The target is an anti-sigma factor antagonist from Aeromicrobium, or possibly one domain of it.

Target sequence: MTQQLTVGVRHEDPFTVIEVAGEIDIDTAPQLRDVVVEVTDAGADRLVFDLSGVTFVDSIGLGVFVLARKKMLLRQGSVAIVAPTRRVVAIFRISGLDELFRLRPTLAAVFADADPAEPA

Starting nanobody, numbered sequentially along the chain: QVQLVESGGGLVQPGGSLRLSCAASRSNDNTFMTGWYRQAPGKERESVASHLIFGGANYADSVKGRFTISRDNAKNTVYLQMNSLKPEDTAVYYCTTYDMEELTYSWGQGTQVTVSS

The two are predicted to dock like this:
């Protein structure tokens, strides 16, 4: 049975915002992984995952975010997570991954925390 | 594909200990999780212990406090220390790893653990 997942990409220079809605698990992780690879191959180096529409994430689904972080570290970029619900935040915390990611309740909070803009 | 080989199973009396080993054929920088599952006859395979590469270890309630997962990255080996074994721990134990880029599990062939007097 195929779970529903919607993944969109929006550019908010210098950020690449990956908007995710639905359930993230072993059946849907390939869709999200493919987007991460596509944006990284296109040169994105400041990723923001907007999980506002996410209703479920399992431990397997969390692996895609760790993959994205690994790819961003190799290019001295960053990954931030918009997680407005306690349930999504709790999944990161229970897995011990909350210290690896900047978890913020809103996109605005991510943008306010942003590291210095890329040098011109 | 990473190949996984379990060892250390056998017959042990209740209250005894065993240490399972799982050797990987090579290192994999994309490994997200390593773990141990078990399957008793007529039952579904169940998680026993797992370790996220950047997170902590998790255990099934039935083994918490008795089993410990660990790893030796230099040897590409994952261990399961099983103490205070009970007849209900009798099962085939499987080692697994999960690759976060390929999004696939690798599984070993399994090793039999039998707890019986």
């Amino acid at each position: 049975m195929t779970q529903q997942l919607t993944v969109g990409v929006r550019h908010e220079d210098p950020f690449t915002v990956i908007e995710v809605a639905g359930e993230i698990d072993i059946d849907t992780a390939p869709q999200l992984r493919d987007v991460v690879v596509e944006v990284t191959d296109a040169g994105a180096d400041r990723l923001v995952f907007d999980l506002s529409g996410v209703t479920f994430v399992d431990s397997i689904g969390l692996g895609v975010f760790v993959l994205a972080r690994k790819k961003m570290l190799l290019r001295q970029g960053s990954v931030a997570i918009v997680a407005p619900t306690r349930r999504v935040v709790a999944i990161f915390r229970i897995s011990g991954l909350d210290e690896l990611f900047r978890l913020r309740p809103t996109l605005a909070a991510v943008f306010a925390d942003a590291d210095p803009a890329e040098p011109a | 594909q990473v190949q996984l080989v379990e060892s250390g199973g056998g017959l042990v009396q209740p209250g005894g200990s065993l240490r399972l080993s799982c050797a990987a054929s090579r290192s994999n920088d994309n490994t997200f999780m390593t773990g141990w599952y078990r399957q008793a006859p007529g039952k579904e395979r169940e998680s026993v212990a797992s370790h996220l590469i950047f997170g902590g270890a998790n255990y099934a309630d039935s083994v918490k406090g008795r089993f410990t997962i660990s790893r030796d990255n230099a040897k590409n080996t994952v261990y399961l220390q099983m103490n205070s074994l009970k007849p209900e721990d009798t099962a085939v134990y499987y080692c697994t790893t999960y690759d976060m880029e390929e999004l696939t599990y690798s599984w070993g062939q399994g090793t039999q653990v039998t707890v019986s007097s």

All structures and binding effects here are computed rather than measured, and may be mistaken.

## Mutant 1: Phe32→Met and Leu52→Phe

With Phe32→Met in CDR1 and Leu52→Phe in CDR2, predicted binding is much weaker. In the starting nanobody, Phe32 lies against target Leu62, Gly63 and Val66, and Leu52 rests on target Ser95. The mutant cannot be placed reliably on the target, so its contacts are unknown. Exchanging a flat ring for a flexible chain may loosen the fit at 32, or the new ring may crowd 52. The starting design stays.

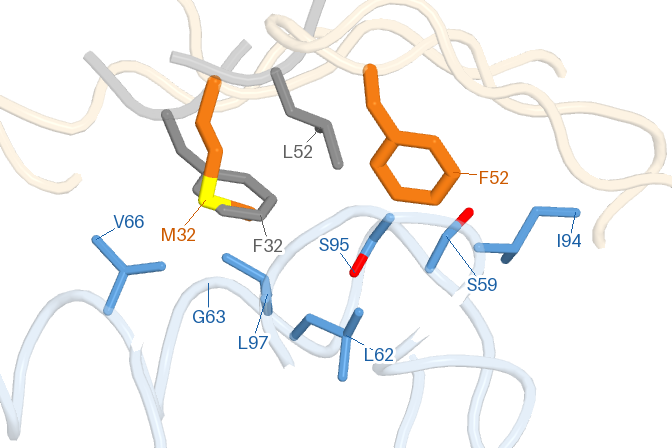
Phe32→Met and Leu52→Phe near target Leu62, Gly63, Val66 and Ser95, with old side chains in gray, new ones in orange and target residues in blue. Each close-up shows one of several predicted models, with close polar atoms joined by dashes; only those that persist from model to model count as bonds in the text.

## Mutant 2: Asn30→Glu

Asn30→Glu, in CDR1, is expected to reduce affinity sharply. Asn30 hydrogen-bonds to target Lys70, while the glutamate version yields no trustworthy complex. An acid beside a lysine might seem a natural salt bridge, but glutamate is longer than asparagine and lacks its side-chain hydrogen-bond donor. The site may depend more on the amide's geometry than on charge. Asn30 is kept.

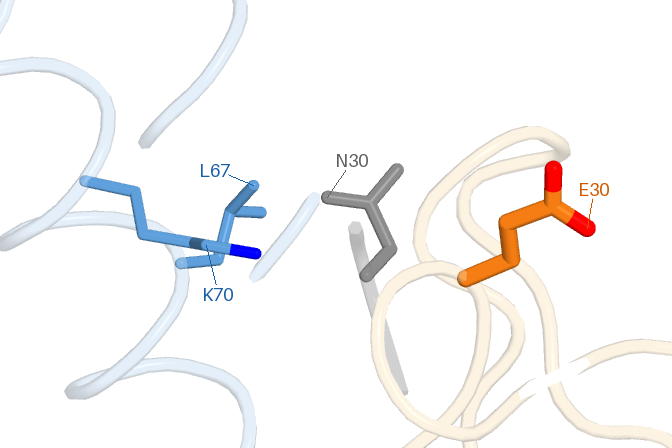
Asn30→Glu beside target Leu67 and Lys70.

## Mutant 3: Phe32→Trp and Met100→Pro

Predicted binding is far weaker when Phe32→Trp is paired with Met100→Pro in CDR3. The original residues share a target helix, with Phe32 covering Leu62, Gly63 and Val66, and Met100 covering Gly63, Val66 and Leu67. No dependable binding position emerges for the mutant. Tryptophan may be too bulky, and proline both shortens the side chain and constrains the loop. Neither replacement is adopted.

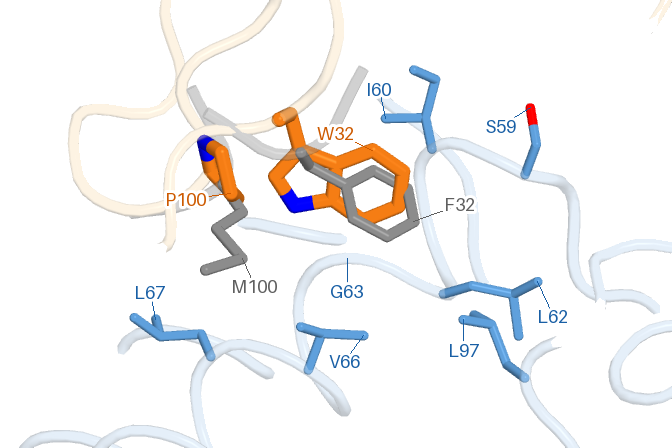
Phe32→Trp and Met100→Pro, overlaid on the earlier design's pose, with target Leu62, Gly63, Val66 and Leu67.

## Mutant 4: Tyr105→Phe

Tyr105→Phe, in CDR3, leaves predicted binding essentially unchanged. Tyr105 only grazes target Ile26 and Ile60, whereas phenylalanine settles against Ile60. The hydroxyl appears dispensable, and the closer nonpolar contact brings no clear benefit. The starting nanobody remains the best design so far.

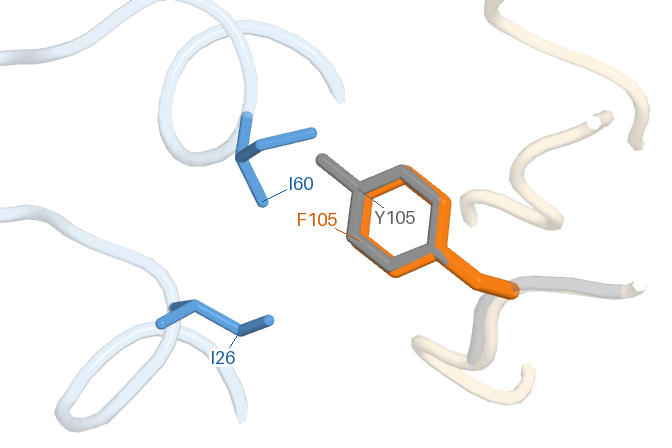
Tyr105→Phe next to target Ile26 and Ile60.

## Mutant 5: Leu52→Val and Gly56→Ala

Two CDR2 replacements, Leu52→Val and Gly56→Ala, are together expected to enhance affinity. Leu52 rests on target Ser95, but the shorter valine meets target Leu97, a better match for a nonpolar side chain. Gly56 hardly reaches target Ser95, while Ala56 forms a backbone-to-backbone hydrogen bond with it.

Alanine's methyl group cannot make that bond itself, so the loop has probably settled differently against the target. Either replacement could be responsible, and both are carried forward.

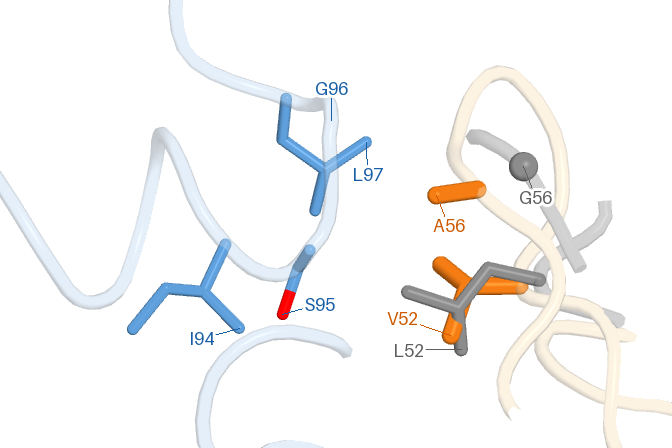
Leu52→Val and Gly56→Ala beside target Ile94, Ser95, Gly96 and Leu97.

## Mutant 6: Ala56→Asp and Leu103→Arg

Combining Ala56→Asp with Leu103→Arg in CDR3 makes predicted binding much weaker. Ala56 holds the backbone bond to target Ser95, and Leu103 lies on target Ala29, Pro30 and Arg33. The mutant's placement is too uncertain to read contacts from. Arginine could be repelled by target Arg33, and aspartate could disturb the close approach of the two backbones. Both are dropped.

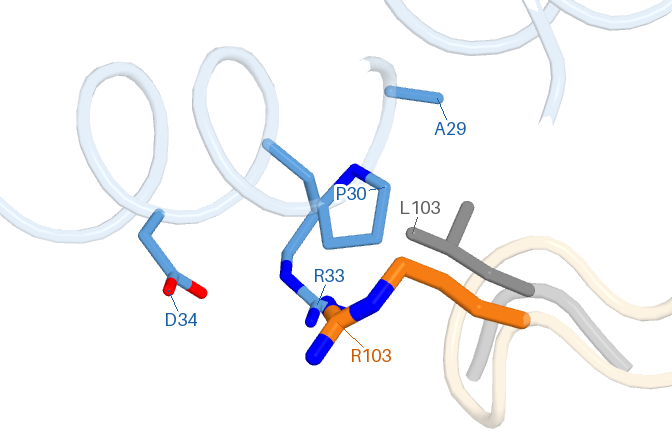
Leu103→Arg, overlaid on the earlier design's pose, with target Ala29, Pro30, Arg33 and Asp34.

## Mutant 7: Phe32→Tyr

Predicted binding is stronger with Phe32→Tyr. In the best design so far, Phe32 sits among target Leu62, Gly63, Val66 and Leu97. Tyrosine keeps all of these, adds contact with target Ser59 and hydrogen-bonds to that residue's backbone.

As this is the only replacement, the gain belongs to it. The likely reason is that the ring preserves the nonpolar fit while the added hydroxyl finds a polar partner at the edge of the patch. Tyr32 is carried forward.

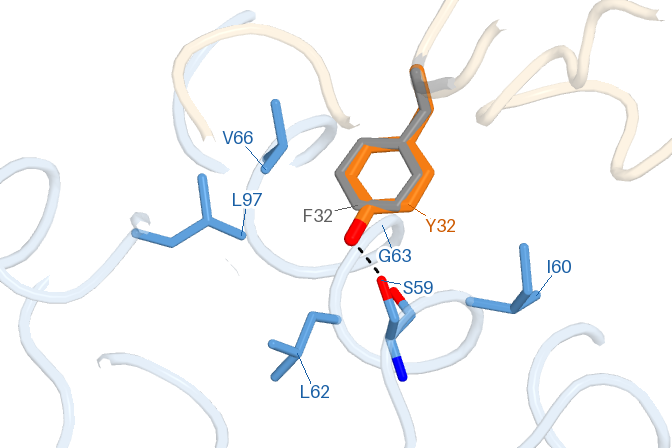
Phe32→Tyr among target Ser59, Leu62, Gly63, Val66 and Leu97.

## Mutant 8: Tyr32→Trp and Val52→Glu

A large loss of affinity is expected from Tyr32→Trp together with Val52→Glu. Both original residues touch target Leu97, and Tyr32 also bonds to the backbone of target Ser59. The mutant gives no credible complex. Tryptophan lacks the hydroxyl and needs more room, while glutamate puts a charge beside a leucine. Tryptophan at 32 again comes with a second replacement, so its own effect remains uncertain. Tyr32 and Val52 stay.

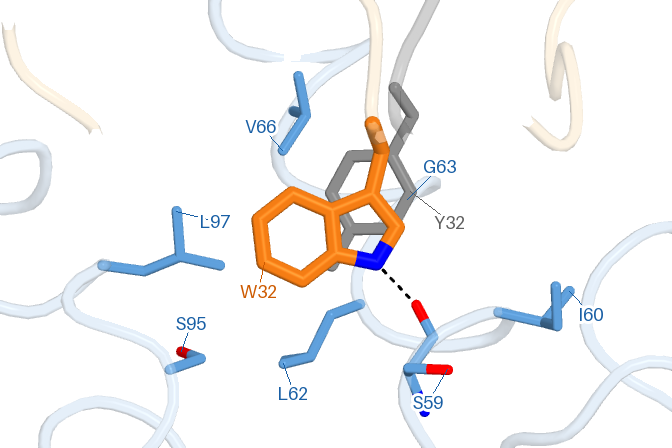
Tyr32→Trp with target Ser59, Leu62, Gly63, Val66 and Leu97.

## Mutant 9: Val52→Ser and Ala56→Thr

Val52→Ser and Ala56→Thr leave predicted binding far weaker. Before the change, Val52 leans on target Leu97 and Ala56 pairs with the backbone of target Ser95. Afterward, the nanobody has no well-defined position on the target. Serine offers little nonpolar surface to a leucine, and branched threonine may not suit the loop's shape. The best design so far is unchanged.

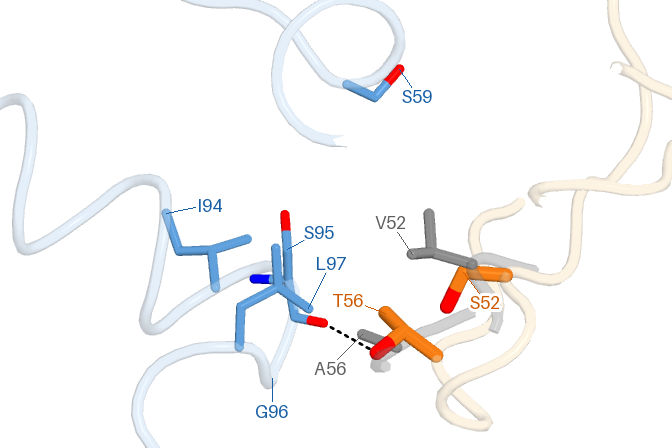
Val52→Ser and Ala56→Thr near target Ile94, Ser95, Gly96 and Leu97.

## Mutant 10: Phe54→Glu and Leu103→Val

Phe54→Glu in CDR2, together with Leu103→Val, is expected to enhance affinity. Phe54 touches target Val66 and Leu100, and glutamate retains only Leu100. Valine keeps the leucine's contacts with target Ala29, Pro30 and Arg33.

Those contacts alone do not explain a gain, but new ones appear elsewhere. Binder Met33 and Tyr105 now press against target Ile60, and binder Asn58 hydrogen-bonds to the backbone of target Ile94. Less bulky side chains may let the whole nanobody seat better, though neither replacement can be credited separately. This mutant becomes the best design so far.

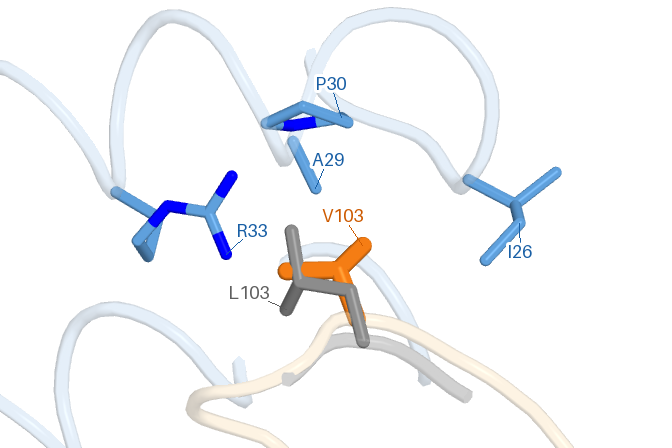
Leu103→Val against target Ala29, Pro30 and Arg33, with Ile26 also drawn.

## Mutant 11: Tyr32→Gly and Gly55→Ala

With Tyr32→Gly and the CDR2 replacement Gly55→Ala, predicted binding is dramatically weaker. Tyr32 spans target Ser59, Leu62, Gly63, Val66 and Leu97, whereas Gly55 only brushes target Ser95, Gly96 and Leu97. No reliable complex is obtained. Losing the ring and its hydrogen bond is a plausible cause, but alanine could also strain a turn that needs glycine's flexibility. Neither is kept.

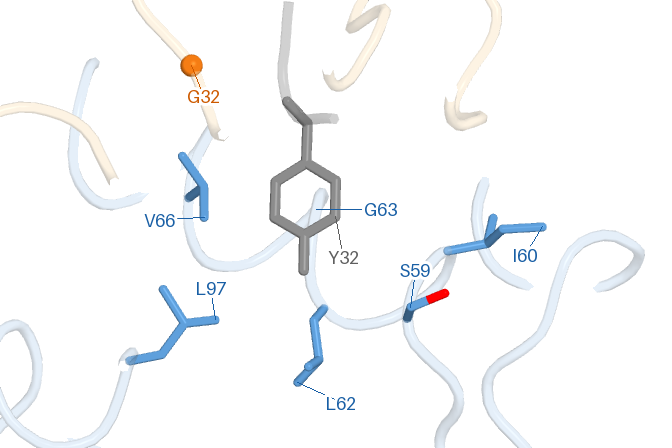
Tyr32→Gly with target Ser59, Leu62, Gly63, Val66 and Leu97.

## Mutant 12: Tyr98→Ser and Tyr105→Asp

The CDR3 pair Tyr98→Ser and Tyr105→Asp is expected to reduce affinity greatly. Both tyrosines lie against target Ile26 and Ile60, and how the mutant would sit is unresolved. Small polar or charged side chains probably cannot cover these isoleucines as aromatic rings do, although one position may matter more than the other. Both tyrosines remain.

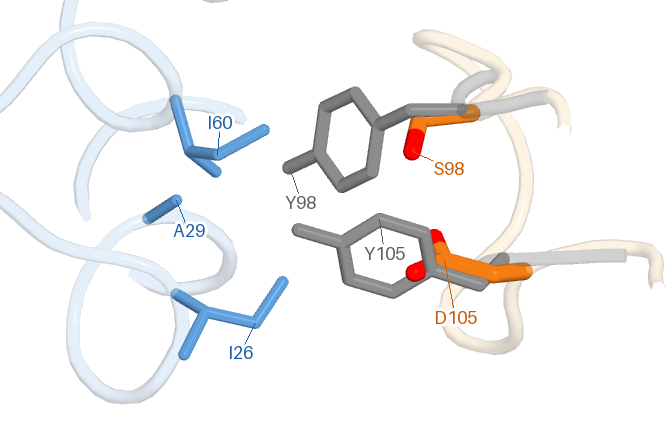
Tyr98→Ser and Tyr105→Asp, overlaid on the earlier design's pose, with target Ile26, Ala29 and Ile60.

## Mutant 13: Tyr98→Phe and Val103→Phe

Predicted binding is about the same after Tyr98→Phe and Val103→Phe. Phe98 preserves the contacts with target Ile26 and Ile60, suggesting that the ring matters more than the hydroxyl. Phe103 keeps target Ala29 and Pro30, leaves Arg33, and reaches Ile26, Ile60, Gly63 and Val64. Binder Tyr32 also picks up target Ile60.

The wider contact brings no net gain, for reasons the contacts do not reveal. The best design so far keeps Tyr98 and Val103.

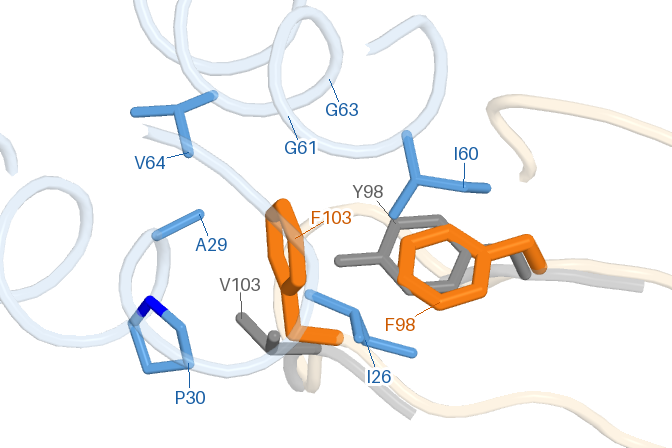
Tyr98→Phe and Val103→Phe among target Ile26, Ala29, Pro30, Ile60, Gly63 and Val64.

## Mutant 14: Gly55→Arg and Val103→Tyr

Gly55→Arg with Val103→Tyr is expected to reduce affinity substantially. Tyr103 touches the same target residues as valine: Ala29, Pro30 and Arg33. Arg55 rests on target Gly96 and Leu100, where glycine only skims the Ser95 to Leu97 stretch.

The losses lie elsewhere. Binder Ala56 gives up its backbone bond to target Ser95, binder Glu54 leaves target Leu100, and binder Asp29 loses a backbone hydrogen bond to target Lys70. Arginine may displace its CDR2 neighbors, though a contribution from tyrosine cannot be excluded. Both replacements are discarded.

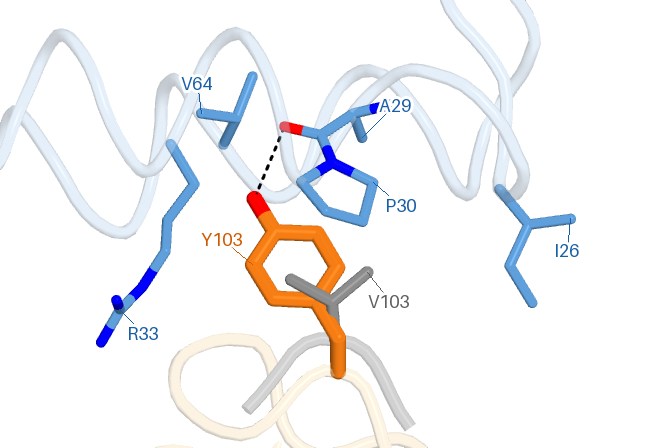
Val103→Tyr with target Ile26, Ala29, Pro30, Arg33 and Val64.

## Mutant 15: Tyr32→Pro and Val103→Ile

Much weaker binding is predicted for Tyr32→Pro plus Val103→Ile. Tyr32 supplies broad nonpolar contact and the bond to target Ser59, while Val103 sits on target Ala29, Pro30 and Arg33. The mutant cannot be positioned with confidence. Isoleucine resembles the leucine and valine already tolerated at 103, so proline is the likelier cause, since it removes the aromatic ring and restricts the CDR1 backbone. The pair is not adopted.

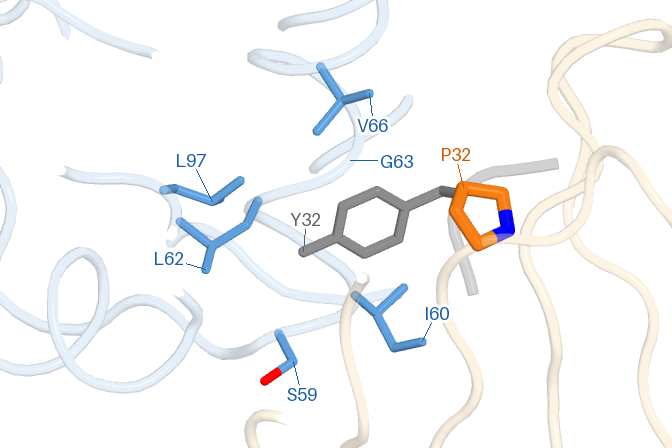
Tyr32→Pro with target Ser59, Leu62, Gly63, Val66 and Leu97.

## Mutant 16: Val52→Ser

On its own, Val52→Ser is expected to reduce affinity severely. Valine touches target Leu97, and with serine no convincing complex forms in the model. This replacement could therefore account for the result of mutant 9 without any help from Thr56. A nonpolar side chain seems necessary here, whether to cover target Leu97 or to support CDR2. Val52 is retained.

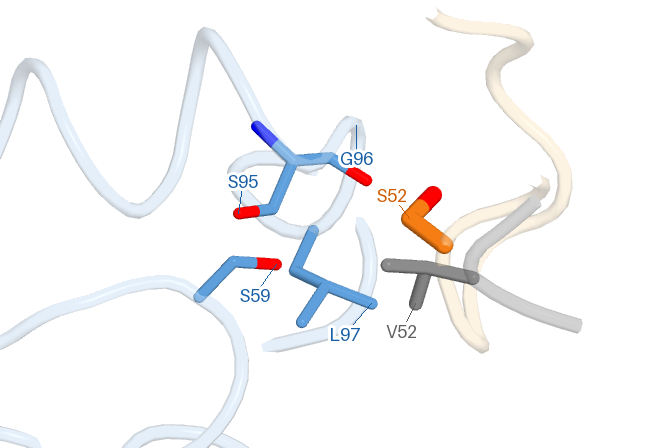
Val52→Ser, overlaid on the earlier design's pose, with target Ser59, Ser95, Gly96 and Leu97.

## The resulting design

Mutant 10 is the best overall, carrying Phe32→Tyr, Leu52→Val, Phe54→Glu, Gly56→Ala and Leu103→Val. Its interface is modelled with confidence, and its predicted binding is much stronger than that of the starting nanobody.

Final sequence: QVQLVESGGGLVQPGGSLRLSCAASRSNDNTYMTGWYRQAPGKERESVASHVIEGAANYADSVKGRFTISRDNAKNTVYLQMNSLKPEDTAVYYCTTYDMEEVTYSWGQGTQVTVSS

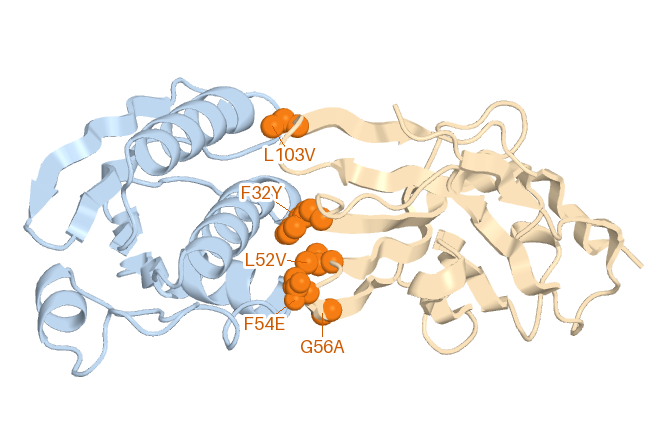
The whole final complex, with the target in pale blue, the binder in pale orange and the side chains that differ from the start as orange spheres.

## What this target wants from a binder

The predictions favor nonpolar cover across the target's helices and neighboring loops, supported by well-placed hydrogen bonds. The best-supported choices are tyrosine at binder position 32, which covers target Leu62, Gly63, Val66 and Leu97 while bonding to the Ser59 backbone, a compact nonpolar residue at 52 against target Leu97, and asparagine at 30 for target Lys70.

In CDR2, they favor small residues at 55 and 56, with glycine and alanine allowing the backbone bond to target Ser95, while 54 need not be aromatic. In CDR3, they favor aromatic rings at 98 and 105 over target Ile26 and Ile60, apparently with or without a hydroxyl, and a nonpolar residue at 103, where valine suffices. Binder Met100 lies along target Gly63, Val66 and Leu67, and binder Glu101 forms a salt bridge with target Lys71 and a backbone bond to target Arg33, though neither is tested alone.

The clearest things to avoid are glutamate at 30 and serine at 52. Paired replacements also argue, less directly, against anything but tyrosine or phenylalanine at 32, proline at 100, charged residues at 52, 55, 56 or 103, and stripping the rings from 98 and 105. Extra contacts alone do not ensure stronger predicted binding, especially when they come at the cost of existing backbone hydrogen bonds.